Q: The target is a DUF5082 domain-containing protein from Bacillaceae, possibly just one domain of it: MSLASIDSQIRSMNSSINGLRGQVLQKQEEVRRLERAISEISGLQGDYEESRKYWQDIDLTAQTWKGELADKFDAFRNGELSASFKDVSQDEVQRVLDALEQAKGMLVAEIDSCQMQMATKQSSLDRLRADRKKELQS

The starting design is a 65-residue minibinder: MTLEGKIKWTEQVQGLIDMESNIESKRTALFGPDSRATQEAKKHIAFLEWLKKELEEEIEEMLNQ

Here is the predicted structure of the unmutated complex.
Amino acid sequence: MSLASIDSQIRSMNSSINGLRGQVLQKQEEVRRLERAISEISGLQGDYEESRKYWQDIDLTAQTWKGELADKFDAFRNGELSASFKDVSQDEVQRVLDALEQAKGMLVAEIDSCQMQMATKQSSLDRLRADRKKELQS
Amino acid sequence: MTLEGKIKWTEQVQGLIDMESNIESKRTALFGPDSRATQEAKKHIAFLEWLKKELEEEIEEMLNQ
């Protein structure tokens, strides 16, 4: 293998490694953004559970709170409020979290793939440098 | 229902209004102001404000007797 051919392959390998390093850095930033979003939304789930306990624990068994207003409040609590809580505060929020965790997992797998490719290319680069040294001795 | 009882329940309804207003703000941030989720929270606040007004009118009637 000629010295010119070896040097061309070394330049190509270095360019490829640098490209992969840039991809890793960008994907790592995207992971940090997802981690912040996941943390914020998980905190909202805790807040929603506290709200649920508050409106569920309002005691309508007080002996004097009955009649039309109490009936309307109880229908509201057991109907529209409970359904909205389940559909939105629990189910839709959890679906958003699941999607964010899945996107994060895909990015982490892509980072791992890039890092594995960089390791393989570094090994090839080391071999090319050894070959170059031998060529210079000829 | 006693005057004290109505006042206590009016305060509990105000607590619900405050909590649902917080939920509305969080749904707005997550889903947007025009989302079904945000509009539901606004409807819930409107119902609770109506209920609070009804309780306050009952309290006023008791105080005028």

Where do they meet?

A: Two binder helices lie against a largely helical target surface. The first runs past the target's Trp65, Tyr54, Tyr48 and Leu44, while the second covers its Leu69, Phe73, Phe76 and Val88. All structures and binding outcomes here are computed, not measured.

Q: With the start as the running best, what does changing the binder's glutamate 54 to glutamine and glutamate 58 to leucine do?

A: It impairs predicted binding. On the second helix, position 54 still rests against the target's Leu69 and position 58 still only grazes it. Binder Leu16 loses target Ile58, but the contacts don't single out either change.

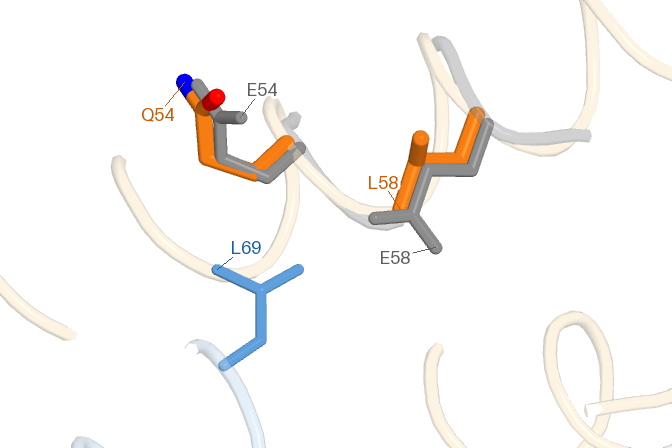
Glutamate 54 to glutamine and glutamate 58 to leucine beside Leu69, with old side chains gray, new ones orange and target residues blue. Only one of the repeated predictions is pictured each time, with dashes for its possible hydrogen bonds; the description keeps to bonds found in a majority of the models.

Q: Does phenylalanine 47 to methionine make the association less stable?

A: Yes, in the model. This second-helix ring lies against the target's Lys72, Phe73 and Phe76, and methionine keeps only Phe76. A flexible chain probably covers that aromatic patch less well.

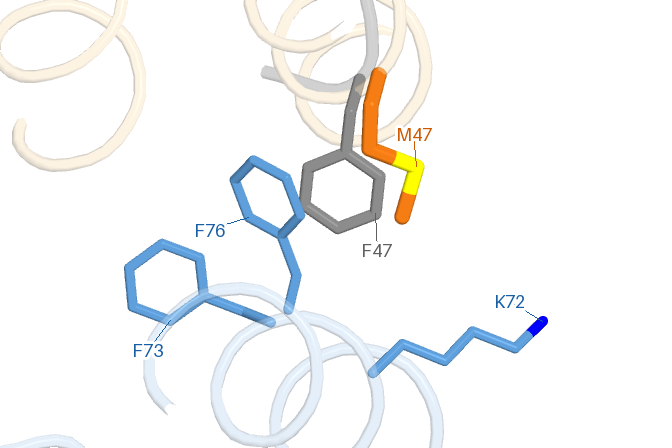
Phenylalanine 47 to methionine, with target Lys72, Phe73 and Phe76.

Q: True or false: leucine 55 to tryptophan costs some binding.

A: False; predicted binding is retained. Late in the second helix, tryptophan keeps target Leu69 and adds Trp65, while target Phe73 trades binder Phe47 for Leu48. The bulk brings no clear gain, so leucine stays.

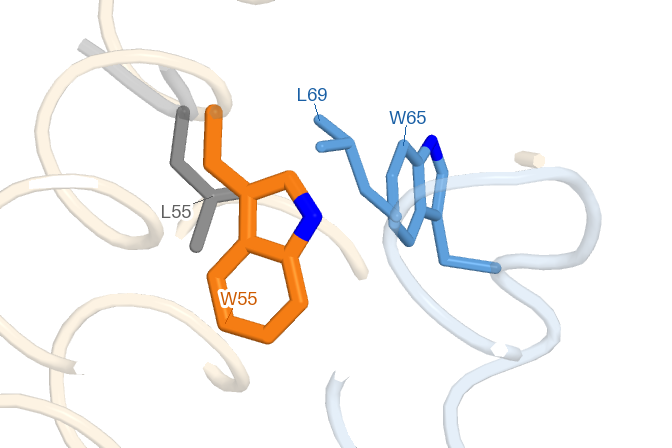
Leucine 55 to tryptophan, with target Trp65 and Leu69.

Q: After phenylalanine 47 to leucine, is binding more or less avid?

A: Far less avid, the prediction says. The binder can't be placed reliably, so the new contacts are unknown. Greasiness alone apparently cannot replace the ring against the target's Phe73 and Phe76.

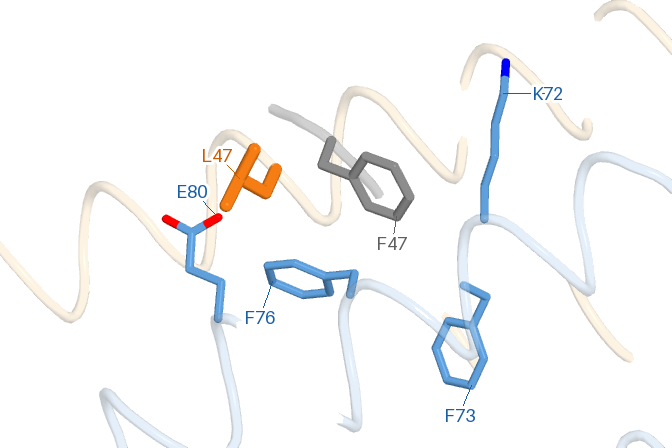
Phenylalanine 47 to leucine, with target Lys72, Phe73, Phe76 and Glu80.

Q: Should I expect glutamate 54 to aspartate to leave binding intact?

A: Expect a change for the worse. Aspartate still touches target Leu69, but binder Leu16 loses Ile58 and binder Phe47 loses Phe73. The charge is unchanged, so the shorter side chain or its weaker helix preference may be responsible.

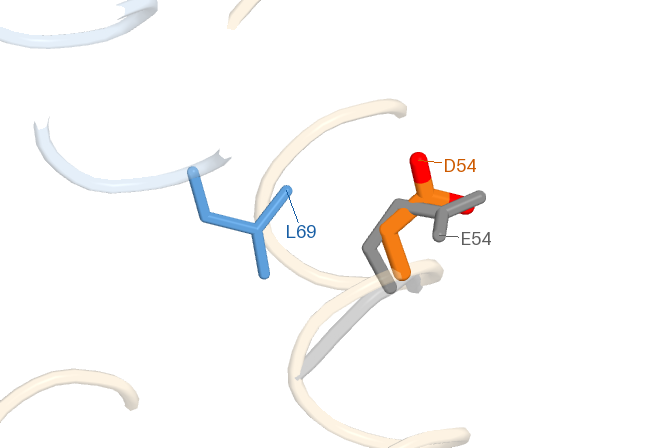
Glutamate 54 to aspartate, with target Leu69.

Q: Should glutamate 20 to lysine with isoleucine 23 to phenylalanine go into affinity maturation?

A: No; the pair is predicted to undermine binding. On the first helix, Lys20 settles against target Leu81, previously only brushed, and Phe23 adds Leu44 and Val88 to Tyr48. However, binder Arg27 loses its hydrogen bonds to Ser84 and Ser89, and Leu16 loses Ile58. Extra contacts need not mean a better fit.

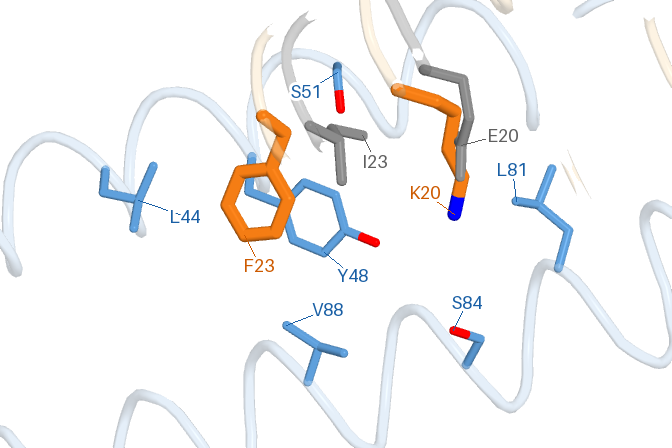
Glutamate 20 to lysine and isoleucine 23 to phenylalanine, with target Leu44, Tyr48, Leu81 and Val88.

Q: What does glutamate 58 to glutamine do?

A: It leaves predicted binding about the same. Either residue only skims target Leu69, so this charge seems dispensable. The start remains the running best.

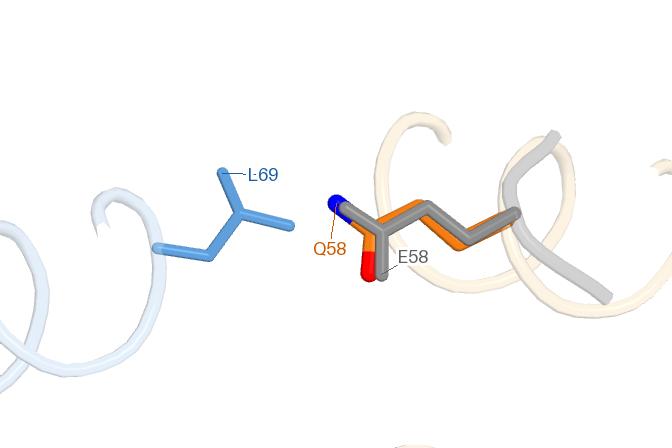
Glutamate 58 to glutamine, with target Leu69.

Q: Do leucine 16 to arginine and lysine 26 to isoleucine destabilize the association?

A: Yes, severely in the prediction, and no trustworthy arrangement emerges. On the first helix, Leu16 nestled among the target's Tyr54, Trp55, Ile58 and Phe73, while Lys26 touched Leu44 and formed a salt bridge with Asp47. Burying a charge and removing that bridge could both hurt.

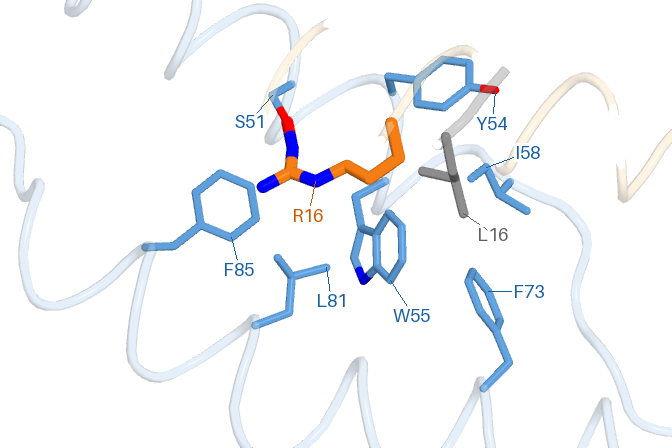
Leucine 16 to arginine, with target Tyr54, Trp55, Ile58 and Phe73.

Q: True or false: phenylalanine 47 to valine costs binding.

A: True; much predicted binding is lost. Valine reaches target Phe76 but neither Lys72 nor Phe73, and binder Leu16 loses Ile58 and Phe73. New contacts elsewhere don't compensate. Like methionine and leucine, valine suggests this spot needs a broad ring.

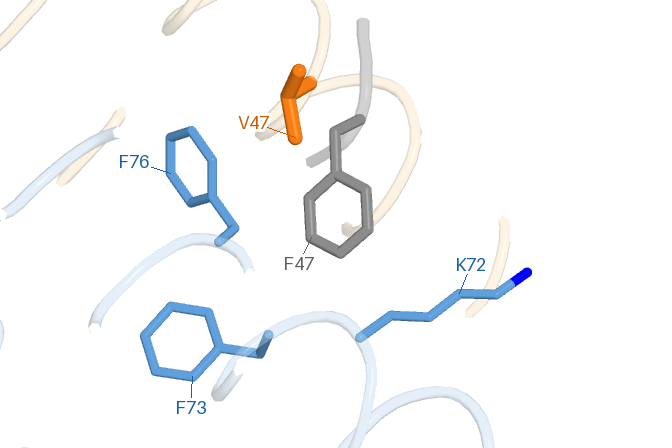
Phenylalanine 47 to valine, with target Lys72, Phe73 and Phe76.

Q: Is binding more or less avid after leucine 51 to proline?

A: Much less, by prediction, with no dependable model of the complex. Leucine sat against the target's Leu69 and Phe73. Proline lacks that reach and a backbone hydrogen-bond donor, so it probably disrupts the second helix too.

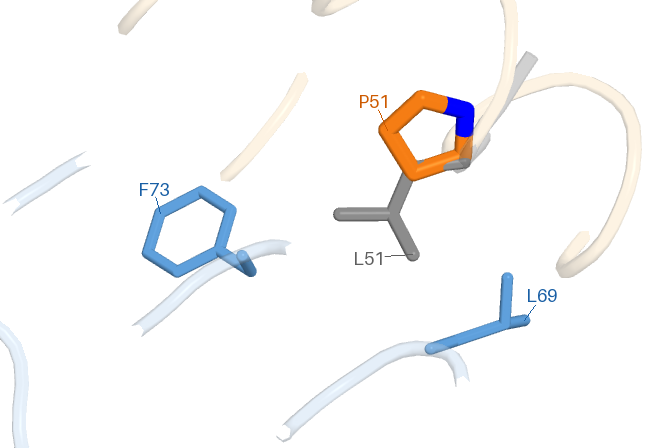
Leucine 51 to proline, with target Leu69 and Phe73.

Q: Would isoleucine 23 to tyrosine with glutamate 54 to glutamine change binding or leave it intact?

A: Leave it intact, according to the model. Tyr23 gives up target Tyr48 and just grazes Ser51, while Gln54 keeps Leu69. Position 54 may not need its charge, though the two changes could offset each other. Neither is kept.

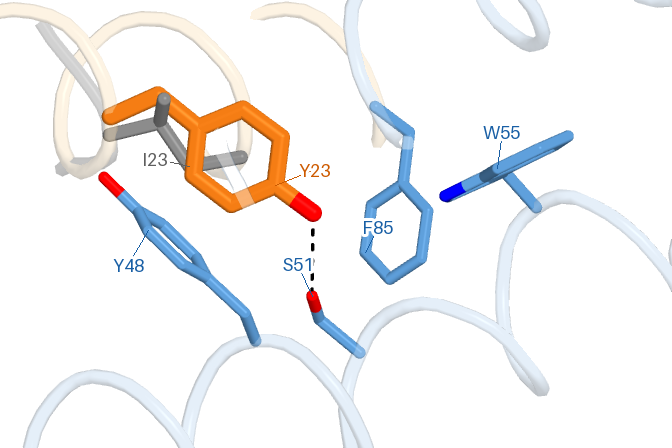
Isoleucine 23 to tyrosine, with target Tyr48, Ser51, Trp55 and Phe85.

Q: Do threonine 2 to serine and tryptophan 9 to phenylalanine belong in affinity maturation?

A: Yes; together they boost predicted binding, and this variant becomes the running best. Ser2, in the opening loop, brushes target Thr64, where threonine had no steady partner. On the first helix, Trp9 lay against Ala62 and Trp65, whereas Phe9 reaches Ile58, Leu60 and Phe73. The smaller ring may fit that hydrophobic cluster better, though its effect isn't isolated.

Binder Glu20 and Asn22 also gain hydrogen bonds to target Ser51 and Asp47, while binder Arg27 lets go of Ser84, Val88 and Ser89.

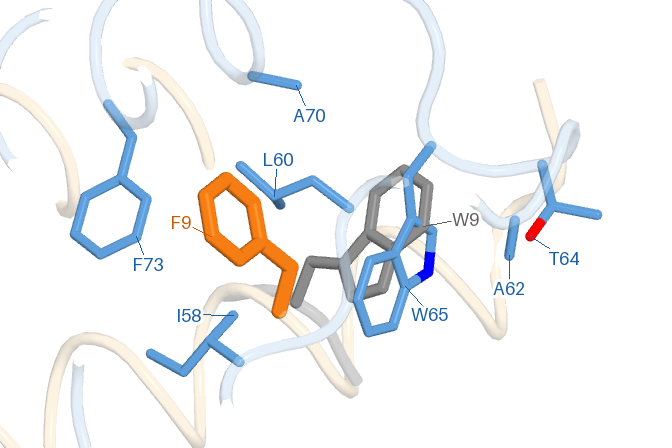
Tryptophan 9 to phenylalanine, with target Ile58, Leu60, Ala62, Trp65 and Phe73.

Q: On that background, what do isoleucine 23 to tyrosine and leucine 51 to valine do?

A: They impair predicted binding. Tyr23 keeps target Asp47 and trades Tyr48 for Ser51 and a hydrogen bond to Glu50. Val51 keeps Leu69 but loses Phe73. Tyrosine was tolerated in the earlier pair, so the shorter valine is the likelier cause, though the backgrounds differ.

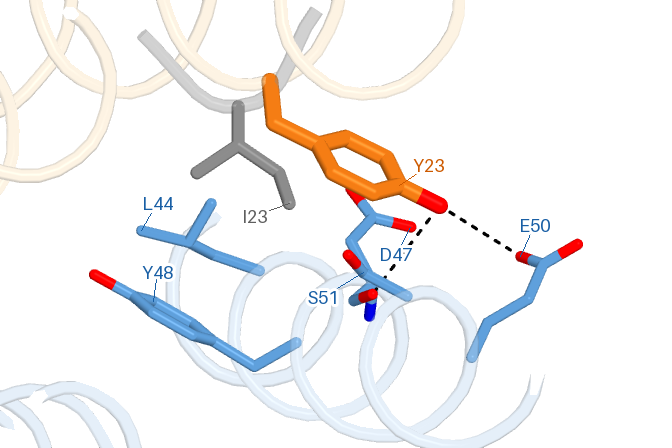
Isoleucine 23 to tyrosine, with target Asp47, Tyr48, Glu50 and Ser51.

Q: Do glutamine 12 to arginine and glutamate 20 to aspartate make the association less stable?

A: No, modelled stability is about the same. Like glutamine, Arg12 hydrogen-bonds to target Tyr54 and touches Ile58, and it also leans on Tyr54. Asp20 keeps the bond to Ser51 and adds Trp55, but binder Asn22 loses Asp47. The pair isn't carried forward.

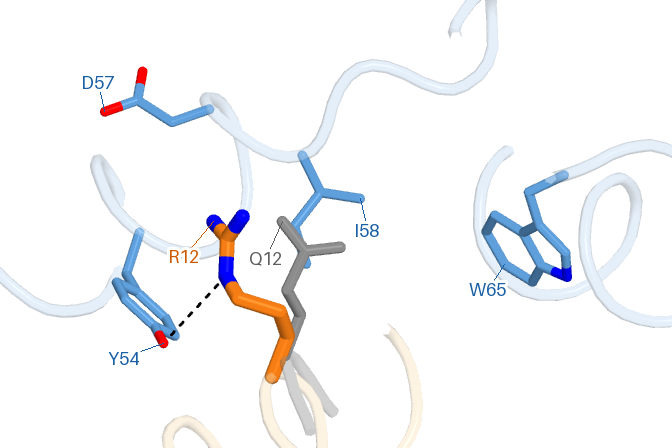
Glutamine 12 to arginine, with target Tyr54, Asp57, Ile58 and Trp65.

Q: True or false: valine 13 to isoleucine costs binding.

A: False; predicted binding holds. Isoleucine reaches from the first helix to target Phe73, where valine had no lasting contact. That ring may already be well covered, and valine stays.

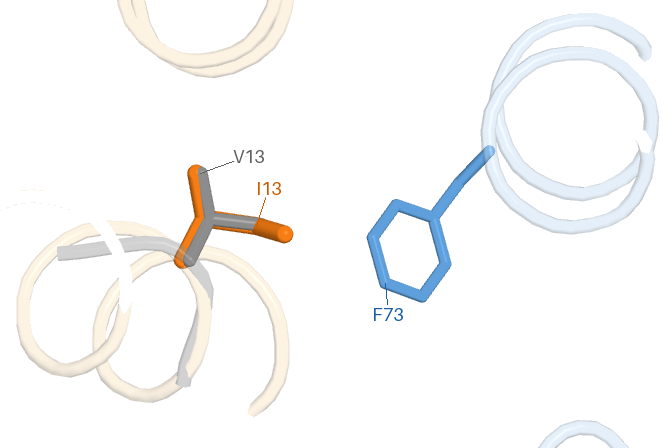
Valine 13 to isoleucine, with target Phe73.

Q: After arginine 27 to alanine, is binding more or less avid?

A: More avid, the model suggests, making this the running best. Having lost its hydrogen bonds, this first-helix arginine was lying against target Leu44, which alanine hardly touches. Binder Ile23 now reaches Leu44, and binder His44 hydrogen-bonds to Ser84. Removing a long, charged chain from a greasy spot plausibly lets its neighbors settle.

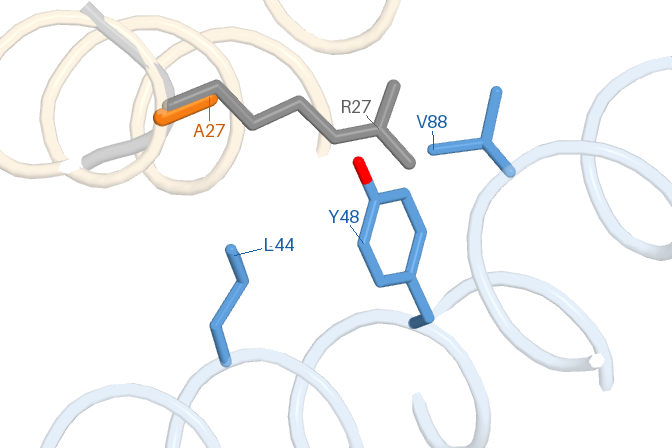
Arginine 27 to alanine, with target Leu44, Tyr48 and Val88.

Q: Should I expect phenylalanine 31 to valine with alanine 37 to arginine to change binding?

A: Yes, for the worse in the prediction. Phe31, ending the first helix, lay against target Ile41 and Val93; valine loses Ile41 and only skims Leu44, Glu92 and Val93. On the second helix, Ala37 grazed Tyr48 and Val88, whereas arginine presses on Tyr48 and Val93. Binder Arg36 also loses its salt bridge to Glu92. Either lost hydrophobic cover or crowding could explain it.

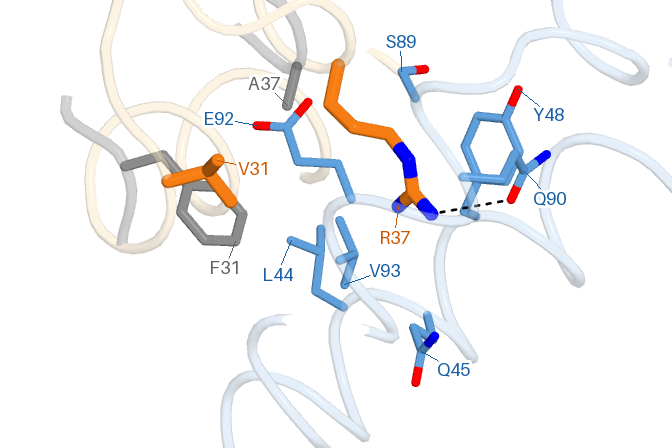
Phenylalanine 31 to valine and alanine 37 to arginine, with target Leu44, Tyr48, Glu92 and Val93.

Q: Which design is best overall?

A: The one combining threonine 2 to serine, tryptophan 9 to phenylalanine and arginine 27 to alanine: MSLEGKIKFTEQVQGLIDMESNIESKATALFGPDSRATQEAKKHIAFLEWLKKELEEEIEEMLNQ

It is predicted to bind far better than the start, with a confidently modelled interface.

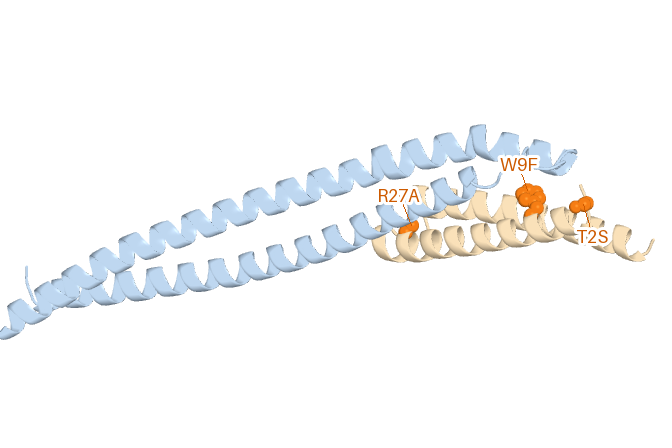
The final complex, with the target pale blue, the binder pale orange and side chains differing from the start as orange spheres.

Q: What does this target want from a binder?

A: The predictions favor hydrophobic cover around the target's Phe73, supplied by binder Phe9, Leu16, Phe47 and Leu51. The clearest case is the aromatic ring at 47, which also meets target Phe76. Farther along, binder Ile23, Leu30 and Phe31 cover the patch around target Ile41, Leu44 and Tyr48, with a small residue favored at 27.

Polar partners complete the modelled interface: binder Glu20 with target Ser51 and Trp55, Asn22 and Lys26 with Asp47, Arg36 with Asp87 and Glu92, and His44 with Ser84.

The predictions argue against nonaromatic replacements at binder position 47, proline at 51 and aspartate at 54. Less certainly, since these came in pairs, they disfavor arginine at 16 or 37 and valine at 31 or 51. Extra bulk at 13 or 55 adds contacts without a predicted gain.